Side-chain swaps in an antibody Fv against a Lactobacillus PTS sugar transporter subunit IIA

The surface that this antibody covers on PTS sugar transporter subunit IIA from Lactobacillus has three parts: a helix end with its adjoining loop, a largely nonpolar patch, and a stretch that presents a glutamate next to a lysine. All structures and binding effects described here are inferred by computation, and none has been measured.

Target sequence: MKIEEEYLRVKISKFSELKDCVINLTRKLEPSLSREEILADIKKRDEMGDGLVSTSILIIHVIDQKIKQDTIFYITLENKISYFSVSEKNDYQLAKVILLVINPKHNLTSANHLMNFIKNK

Starting Fv: VH: EVQLVESGGGLVKPGGSLRLSCAASGFSIRYRTMSWVRQTPEKRLEWVATIKGPLGITYFPDSVQGRFTISRDNAKNSLYLQMNSLRAEDTAVYYCARVGAIEFTTVFDSWGQGTTVTVSS VL: DIVMTQTPLSLSVTPGQPASISCKSSQSIMNKRGLTYLNWYLQKPGQSPQLLIYLVSKRYSGVPDRFSGSGSGTDFTLKISRVEAEDVGVYYCLQDLRRPYTFGGGTKVEIK

Modelled complex:
């Protein structure tokens, strides 16, 4: 099964709206996952250390065995939003989000576009 | 139950190399922030390496920068510390430590038993 | 680098009596939100370190309430209200605001 890659731009103003966006994208992809299950998956992953990969780019993981179609969403935020990084112990202004929606049992191939999205302006 | 078991310690001459392993059980090492901390013969604790987050970004203090590398092997659920150009001051018990997020910080929430490295002529 | 200085180097305490350990940082370990990144670890004889206190004063899960942390600025204290035999070992403070993360030199606590 190939991983799908999708690009989108969203207009949101705060992190709670980003969480709603993540839930909606994930549920459209995998309707068998509830809001509560998605939030628990995100929380479980966050306990391993946050996904901040630069001063303005965050990776969010939804890892669940119910996921049938592994997908990466490359999200450009129209407005920067504030984010506190637990691992870096500081506030950052997010401009981009990478949402990984993946089944842990699948063999995930490196996505060529991930590094390009991190590097692009 | 979370367990970390270090191995690979031993006696090595200055300038030599050694690779330490840390086998994790009771949790997945995949994407997890992990660290190595060493304890000198004088019982001082020194942080020596961290591998962080989904992209595996690494951090080292100046004392080992350029000589040590840290990596994860998800298939073996293991963490490694490759130590090159070893010096007498690298003599220590090396602990593998799991990093966990709690509230607004991260902590070393689990430690292995340690493996002893002795650098001596 | 942030230097963490612990005093005393050792304590010998009668069971049931209090103990107090000082840790001083060479510079502020507070972030822009006012969170202070001072942790305390205990290493019991023959064991690896274990977390006691994070963010100056917060007890980790399973840590008895006889352990308390306090401090402000660059001066921090760990108190044990009534020392028990299981509390023997070496206590380390740690700052982890700024890399390199640095430990204090340790304070050995013994029962007499």

Binder residues are marked HC for the heavy chain or LC for the light chain, and unmarked residues belong to the target. Numbering is sequential along each chain, not by an antibody scheme. Initially, CDR-H1 and CDR-H2 cover the helix end and loop (R45 to V53) and the nonpolar patch (around I59, H61 and I63), CDR-H3 spans from E47 to F84, and the light chain gathers around E88 and K89. Each mutant is made from, and compared with, the best design so far, called the working design.

The first mutant combines HC T105I with LC Y101L, for a large predicted loss. HC T105 grazes V86 and K89, whereas isoleucine reaches only V86. LC Y101 brushes K89, and leucine makes no lasting contact. Such marginal contacts do not explain the size of the loss, and neither swap is kept.

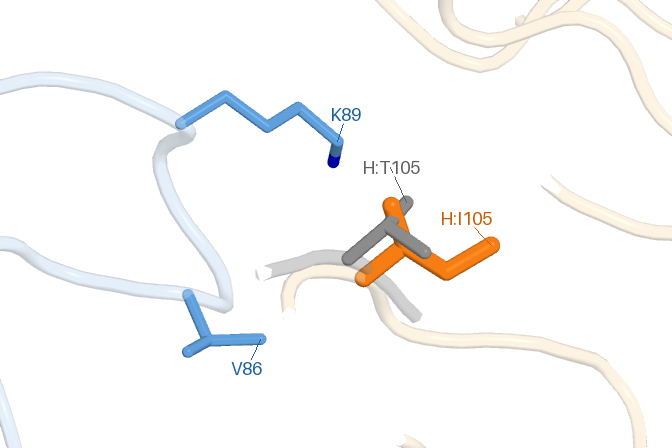
HC T105I beside V86 and K89, with the old side chain in gray, the new one in orange and target residues in blue. Only one of the repeated predictions is pictured each time, with dashes for its possible hydrogen bonds; the text follows the consensus of the predictions, so the two can differ.

HC G100N with LC D96N is computed to be favorable. LC N96 gives up the aspartate's salt bridge to K89 but retains the backbone hydrogen bond, and HC T106 gains a hydrogen bond to the same lysine. HC position 100 only skims E47 before and after. Neutral partners may therefore serve K89 well, although neither swap is isolated here. Both enter the working design.

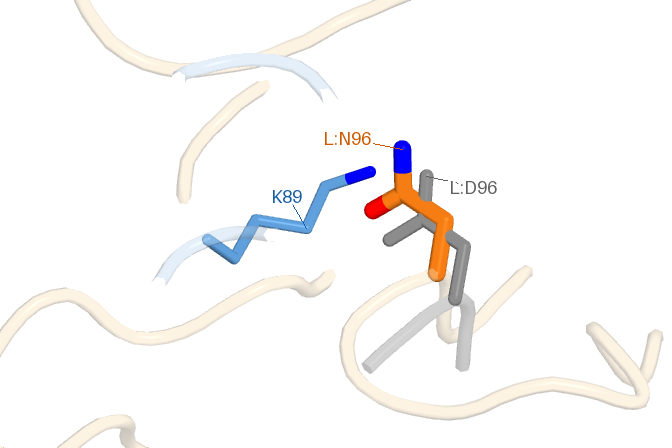
LC D96N beside K89.

Pairing HC T33G with LC Y101D leaves predicted binding about level. Glycine loses the threonine side chain's hydrogen bond to the M48 backbone, but the bond between the two backbones survives, which may be what matters. LC D101 loses the tyrosine's faint contacts with S87 and K89. The working design is unchanged.

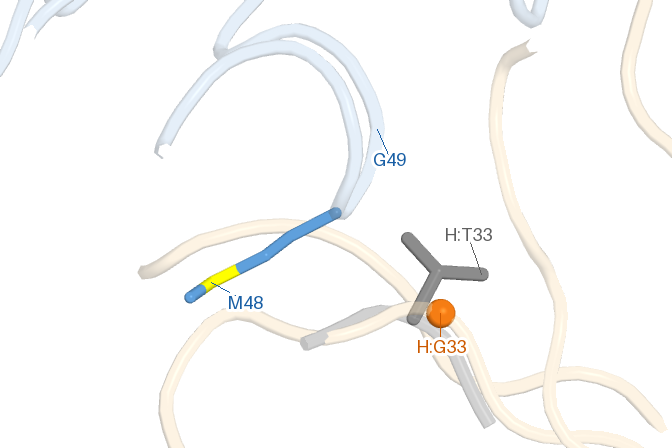
HC T33G beside M48 and G49.

HC A101M with HC T105M is expected to hurt greatly. HC M101 keeps alanine's backbone hydrogen bond and packing with E47 and spreads onto D46, G49 and V86, while HC M105 grazes V86 and no longer K89. The added contact thus brings no predicted benefit to the pair. Two long side chains may crowd CDR-H3, and both are dropped.

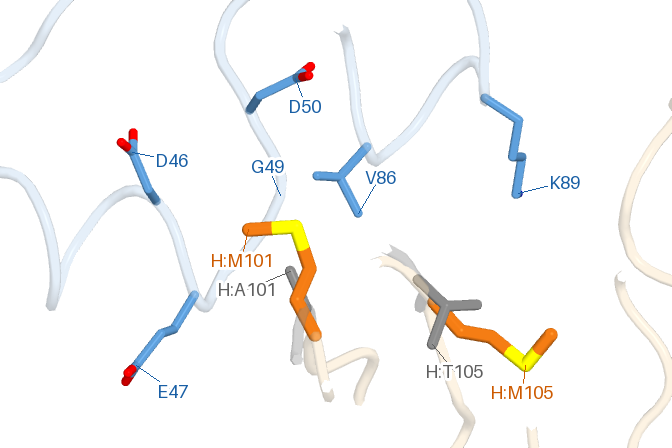
HC A101M and HC T105M with D46, E47, G49, D50, V86 and K89.

LC L97N with LC Y101K brings a large predicted loss. LC position 97 stays at the fringe of K89, and LC K101 has no steady partner on the target. The hydrogen bond from HC T106 to K89 disappears, although LC N96 now rests against K89 and HC Y31 gains a backbone hydrogen bond to R45. A new positive charge near K89 may disturb its surroundings, but either swap could be responsible. Neither is retained.

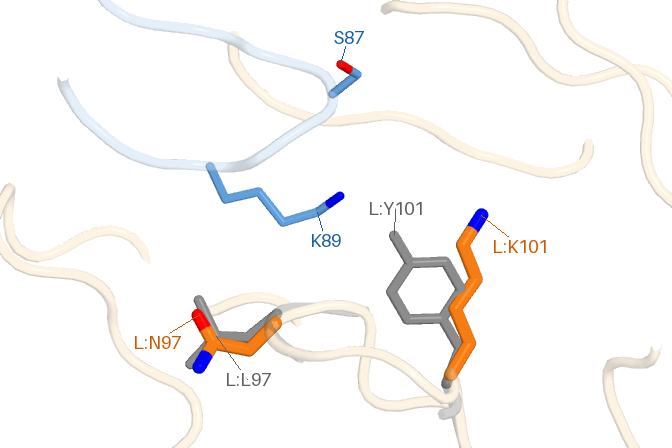
LC L97N and LC Y101K near S87 and K89.

HC F104Y alone is computed to be neutral. Either ring lies against F84, and the added hydroxyl finds no hydrogen-bond partner on the target. Phenylalanine stays.

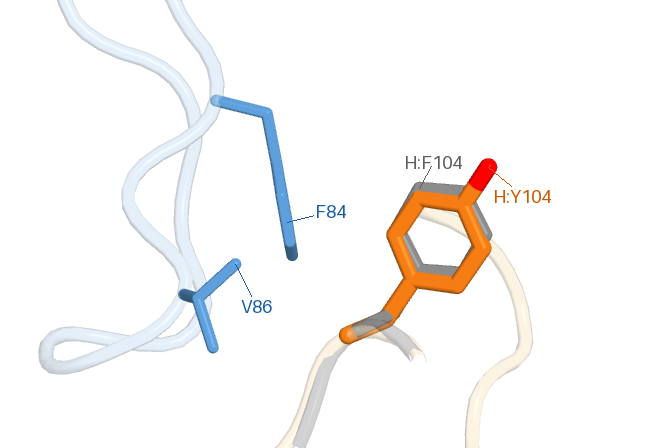
HC F104Y beside F84 and V86.

HC P54D, in CDR-H2, is a predicted gain. Where proline simply rests on H61, aspartate forms a salt bridge with R45, hydrogen-bonds to H61 and packs against I59 and H61. Nearby, HC R32 gains a hydrogen bond to the E47 backbone and HC K52 loses one to S87. The carboxylate probably succeeds by satisfying two polar groups at the edge of the nonpolar patch. It joins the working design.

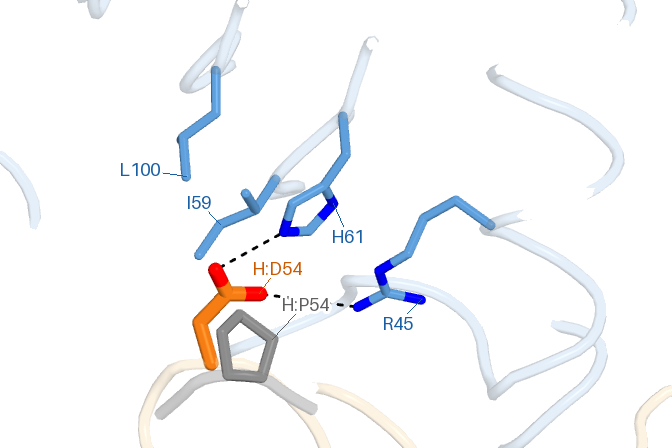
HC P54D among R45, I59, H61 and L100.

The reversion HC N100G makes no appreciable predicted difference. Glycine, like asparagine, hardly meets E47, and HC T106 adds packing on V86. This suggests that LC D96N supplies the earlier paired gain. HC N100 remains in place.

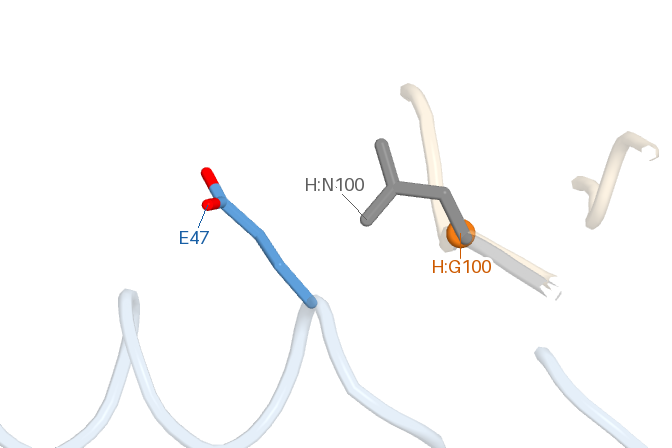
HC N100G beside E47.

HC N100K is likewise expected to neither help nor hurt. Despite its complementary charge, lysine forms no salt bridge and touches E47 as lightly as asparagine does. HC T106 again picks up V86, and the swap is not adopted.

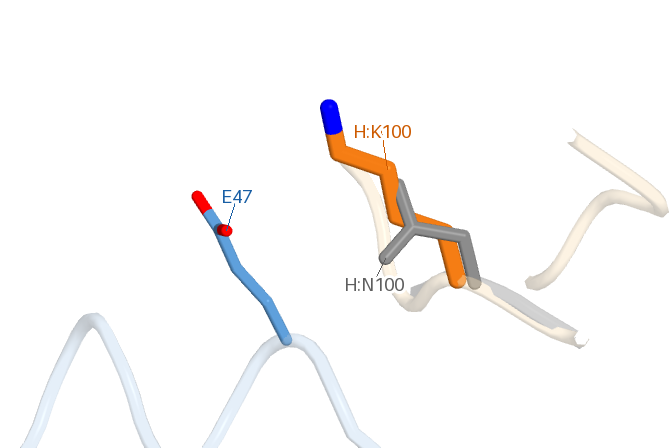
HC N100K beside E47.

Combining HC F104L with LC Y101Q leaves predicted binding much as it is. Leucine lies against F84 as phenylalanine does, which suggests that this contact does not require an aromatic ring. LC Q101 gives up the tyrosine's glancing contacts with S87 and K89 and finds no lasting replacement. The working design takes neither swap.

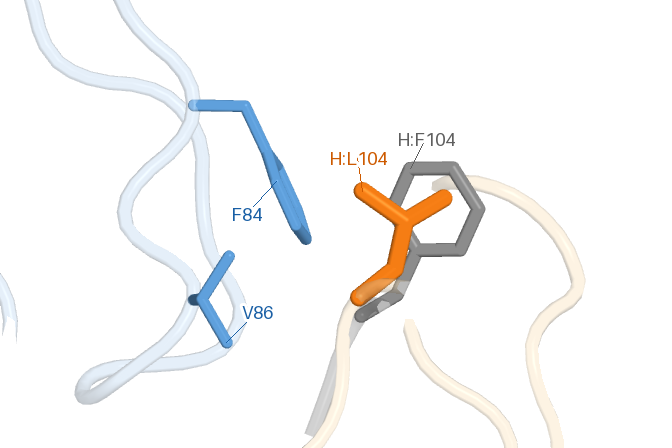
HC F104L beside F84 and V86.

Together, HC R32W and HC N100K are expected to help. Tryptophan trades arginine's hydrogen bond to the E47 backbone for packing across E47 as well as M48, and HC K100 now lies against E47 too. Since the lysine alone is computed to be neutral, the broad indole covering the helix end is the likelier cause, though the two may cooperate. Both are carried forward.

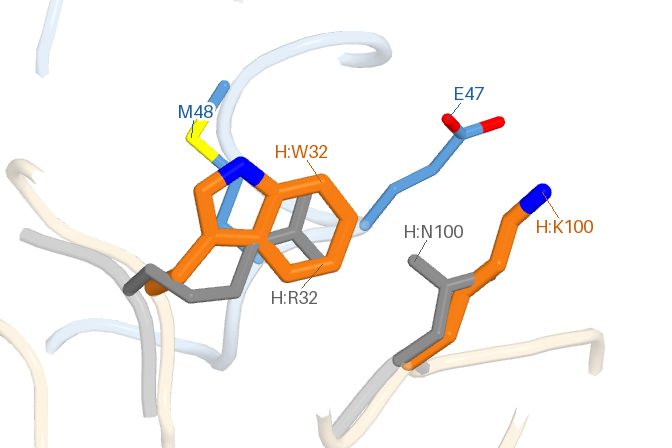
HC R32W and HC N100K with E47 and M48.

With HC Y31W and HC K100V, predicted binding holds steady. HC W31 adds I102 to the tyrosine's contacts with R45, H61 and I63. Valine rests on E47 as lysine does, but HC W32 loses its own packing there. These changes may cancel, and the working design stands.

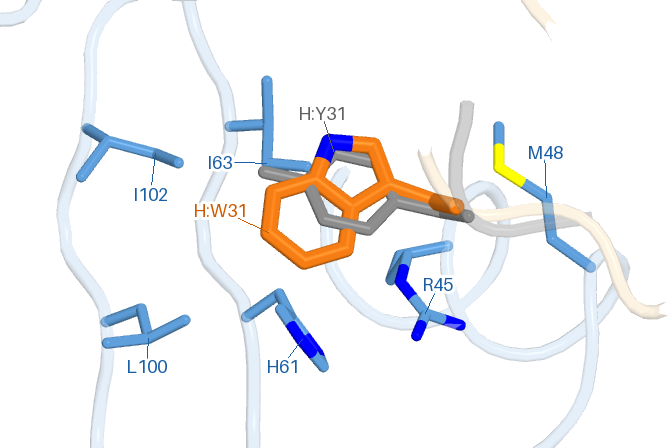
HC Y31W among R45, M48, H61, I63, L100 and I102.

HC Y31S with HC L55Y is computed to make little net difference. Serine abandons the tyrosine's packing and only brushes R45 and M48. HC Y55 keeps leucine's contacts with V53 and I118, adds I59, L114 and M115, and hydrogen-bonds to H61. Meanwhile HC K52 gains packing on D50 and S87, but HC D54 loses its salt bridge, its hydrogen bond and its contact with I59. Wider nonpolar coverage plausibly offsets the losses. Neither swap is kept.

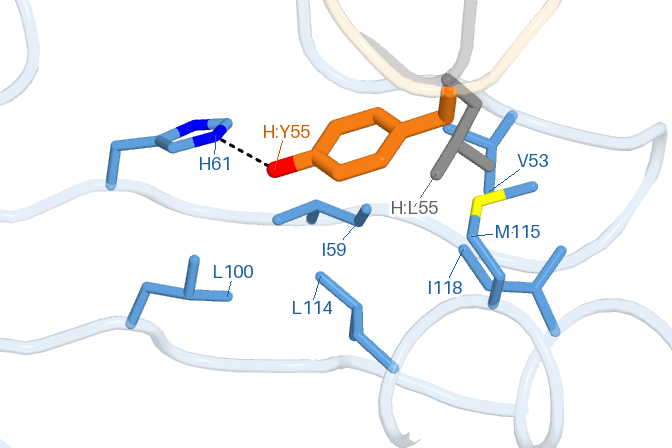
HC L55Y among V53, I59, H61, L100, L114, M115 and I118.

HC T106Y with LC Y37H is computed to be unfavorable. HC Y106 exchanges threonine's hydrogen bond to K89 for packing on G49, V86 and S87, while LC H37 still lies against K89 with a smaller ring. Either change could leave the lysine less well held, and the pair is discarded.

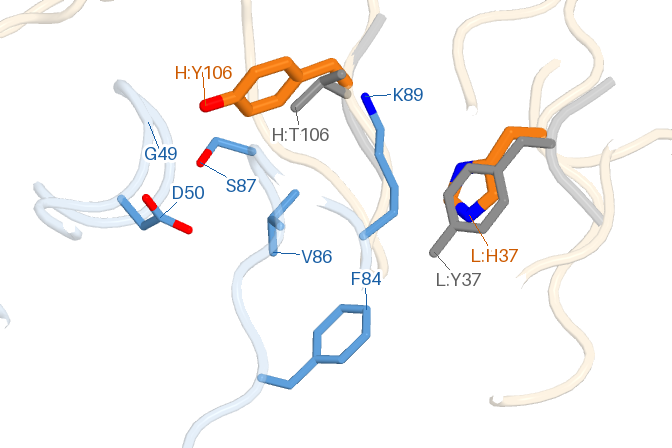
HC T106Y and LC Y37H with G49, D50, F84, V86, S87 and K89.

The best design overall carries HC R32W, HC P54D, HC G100K and LC D96N, and represents a large predicted gain over the start.

Final Fv: VH: EVQLVESGGGLVKPGGSLRLSCAASGFSIRYWTMSWVRQTPEKRLEWVATIKGDLGITYFPDSVQGRFTISRDNAKNSLYLQMNSLRAEDTAVYYCARVKAIEFTTVFDSWGQGTTVTVSS VL: DIVMTQTPLSLSVTPGQPASISCKSSQSIMNKRGLTYLNWYLQKPGQSPQLLIYLVSKRYSGVPDRFSGSGSGTDFTLKISRVEAEDVGVYYCLQNLRRPYTFGGGTKVEIK

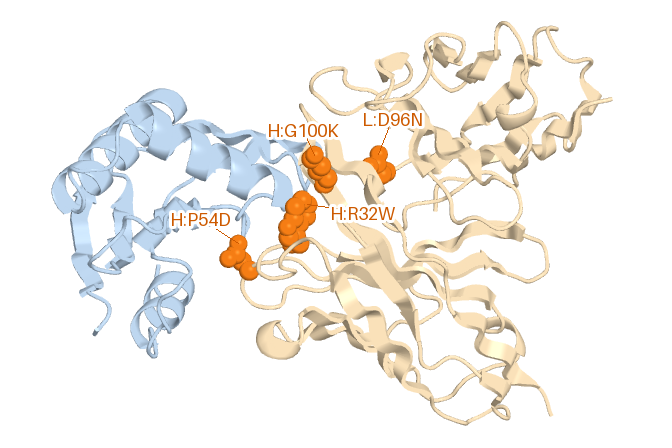
The final complex, with the target in pale blue, the binder in pale orange and the side chains that differ from the start as orange spheres.

At the helix end, the predictions favor a broad aromatic at HC 32 over E47 and M48, supported by backbone hydrogen bonds from HC 33 and HC 101, while HC 100 tolerates varied side chains. Beside the nonpolar patch they favor aspartate at HC 54 to engage R45 and H61, flanked by an aromatic at HC 31 and a hydrophobic residue at HC 55. F84 accepts aromatic or aliphatic packing from HC 104. K89 is best modelled among neutral partners, namely LC N96, LC N31, LC Y37 and HC T106, with LC R99 and LC R33 pairing with E88 and D91.

The predictions disfavor methionines at both HC 101 and HC 105, tyrosine at HC 106 with histidine at LC 37, HC T105I with LC Y101L, and LC L97N with LC Y101K. These warnings apply to pairs, and LC Y101 is replaced in other mutants without predicted cost. Above all, a larger side chain that touches more of this target is not reliably expected to bind it better.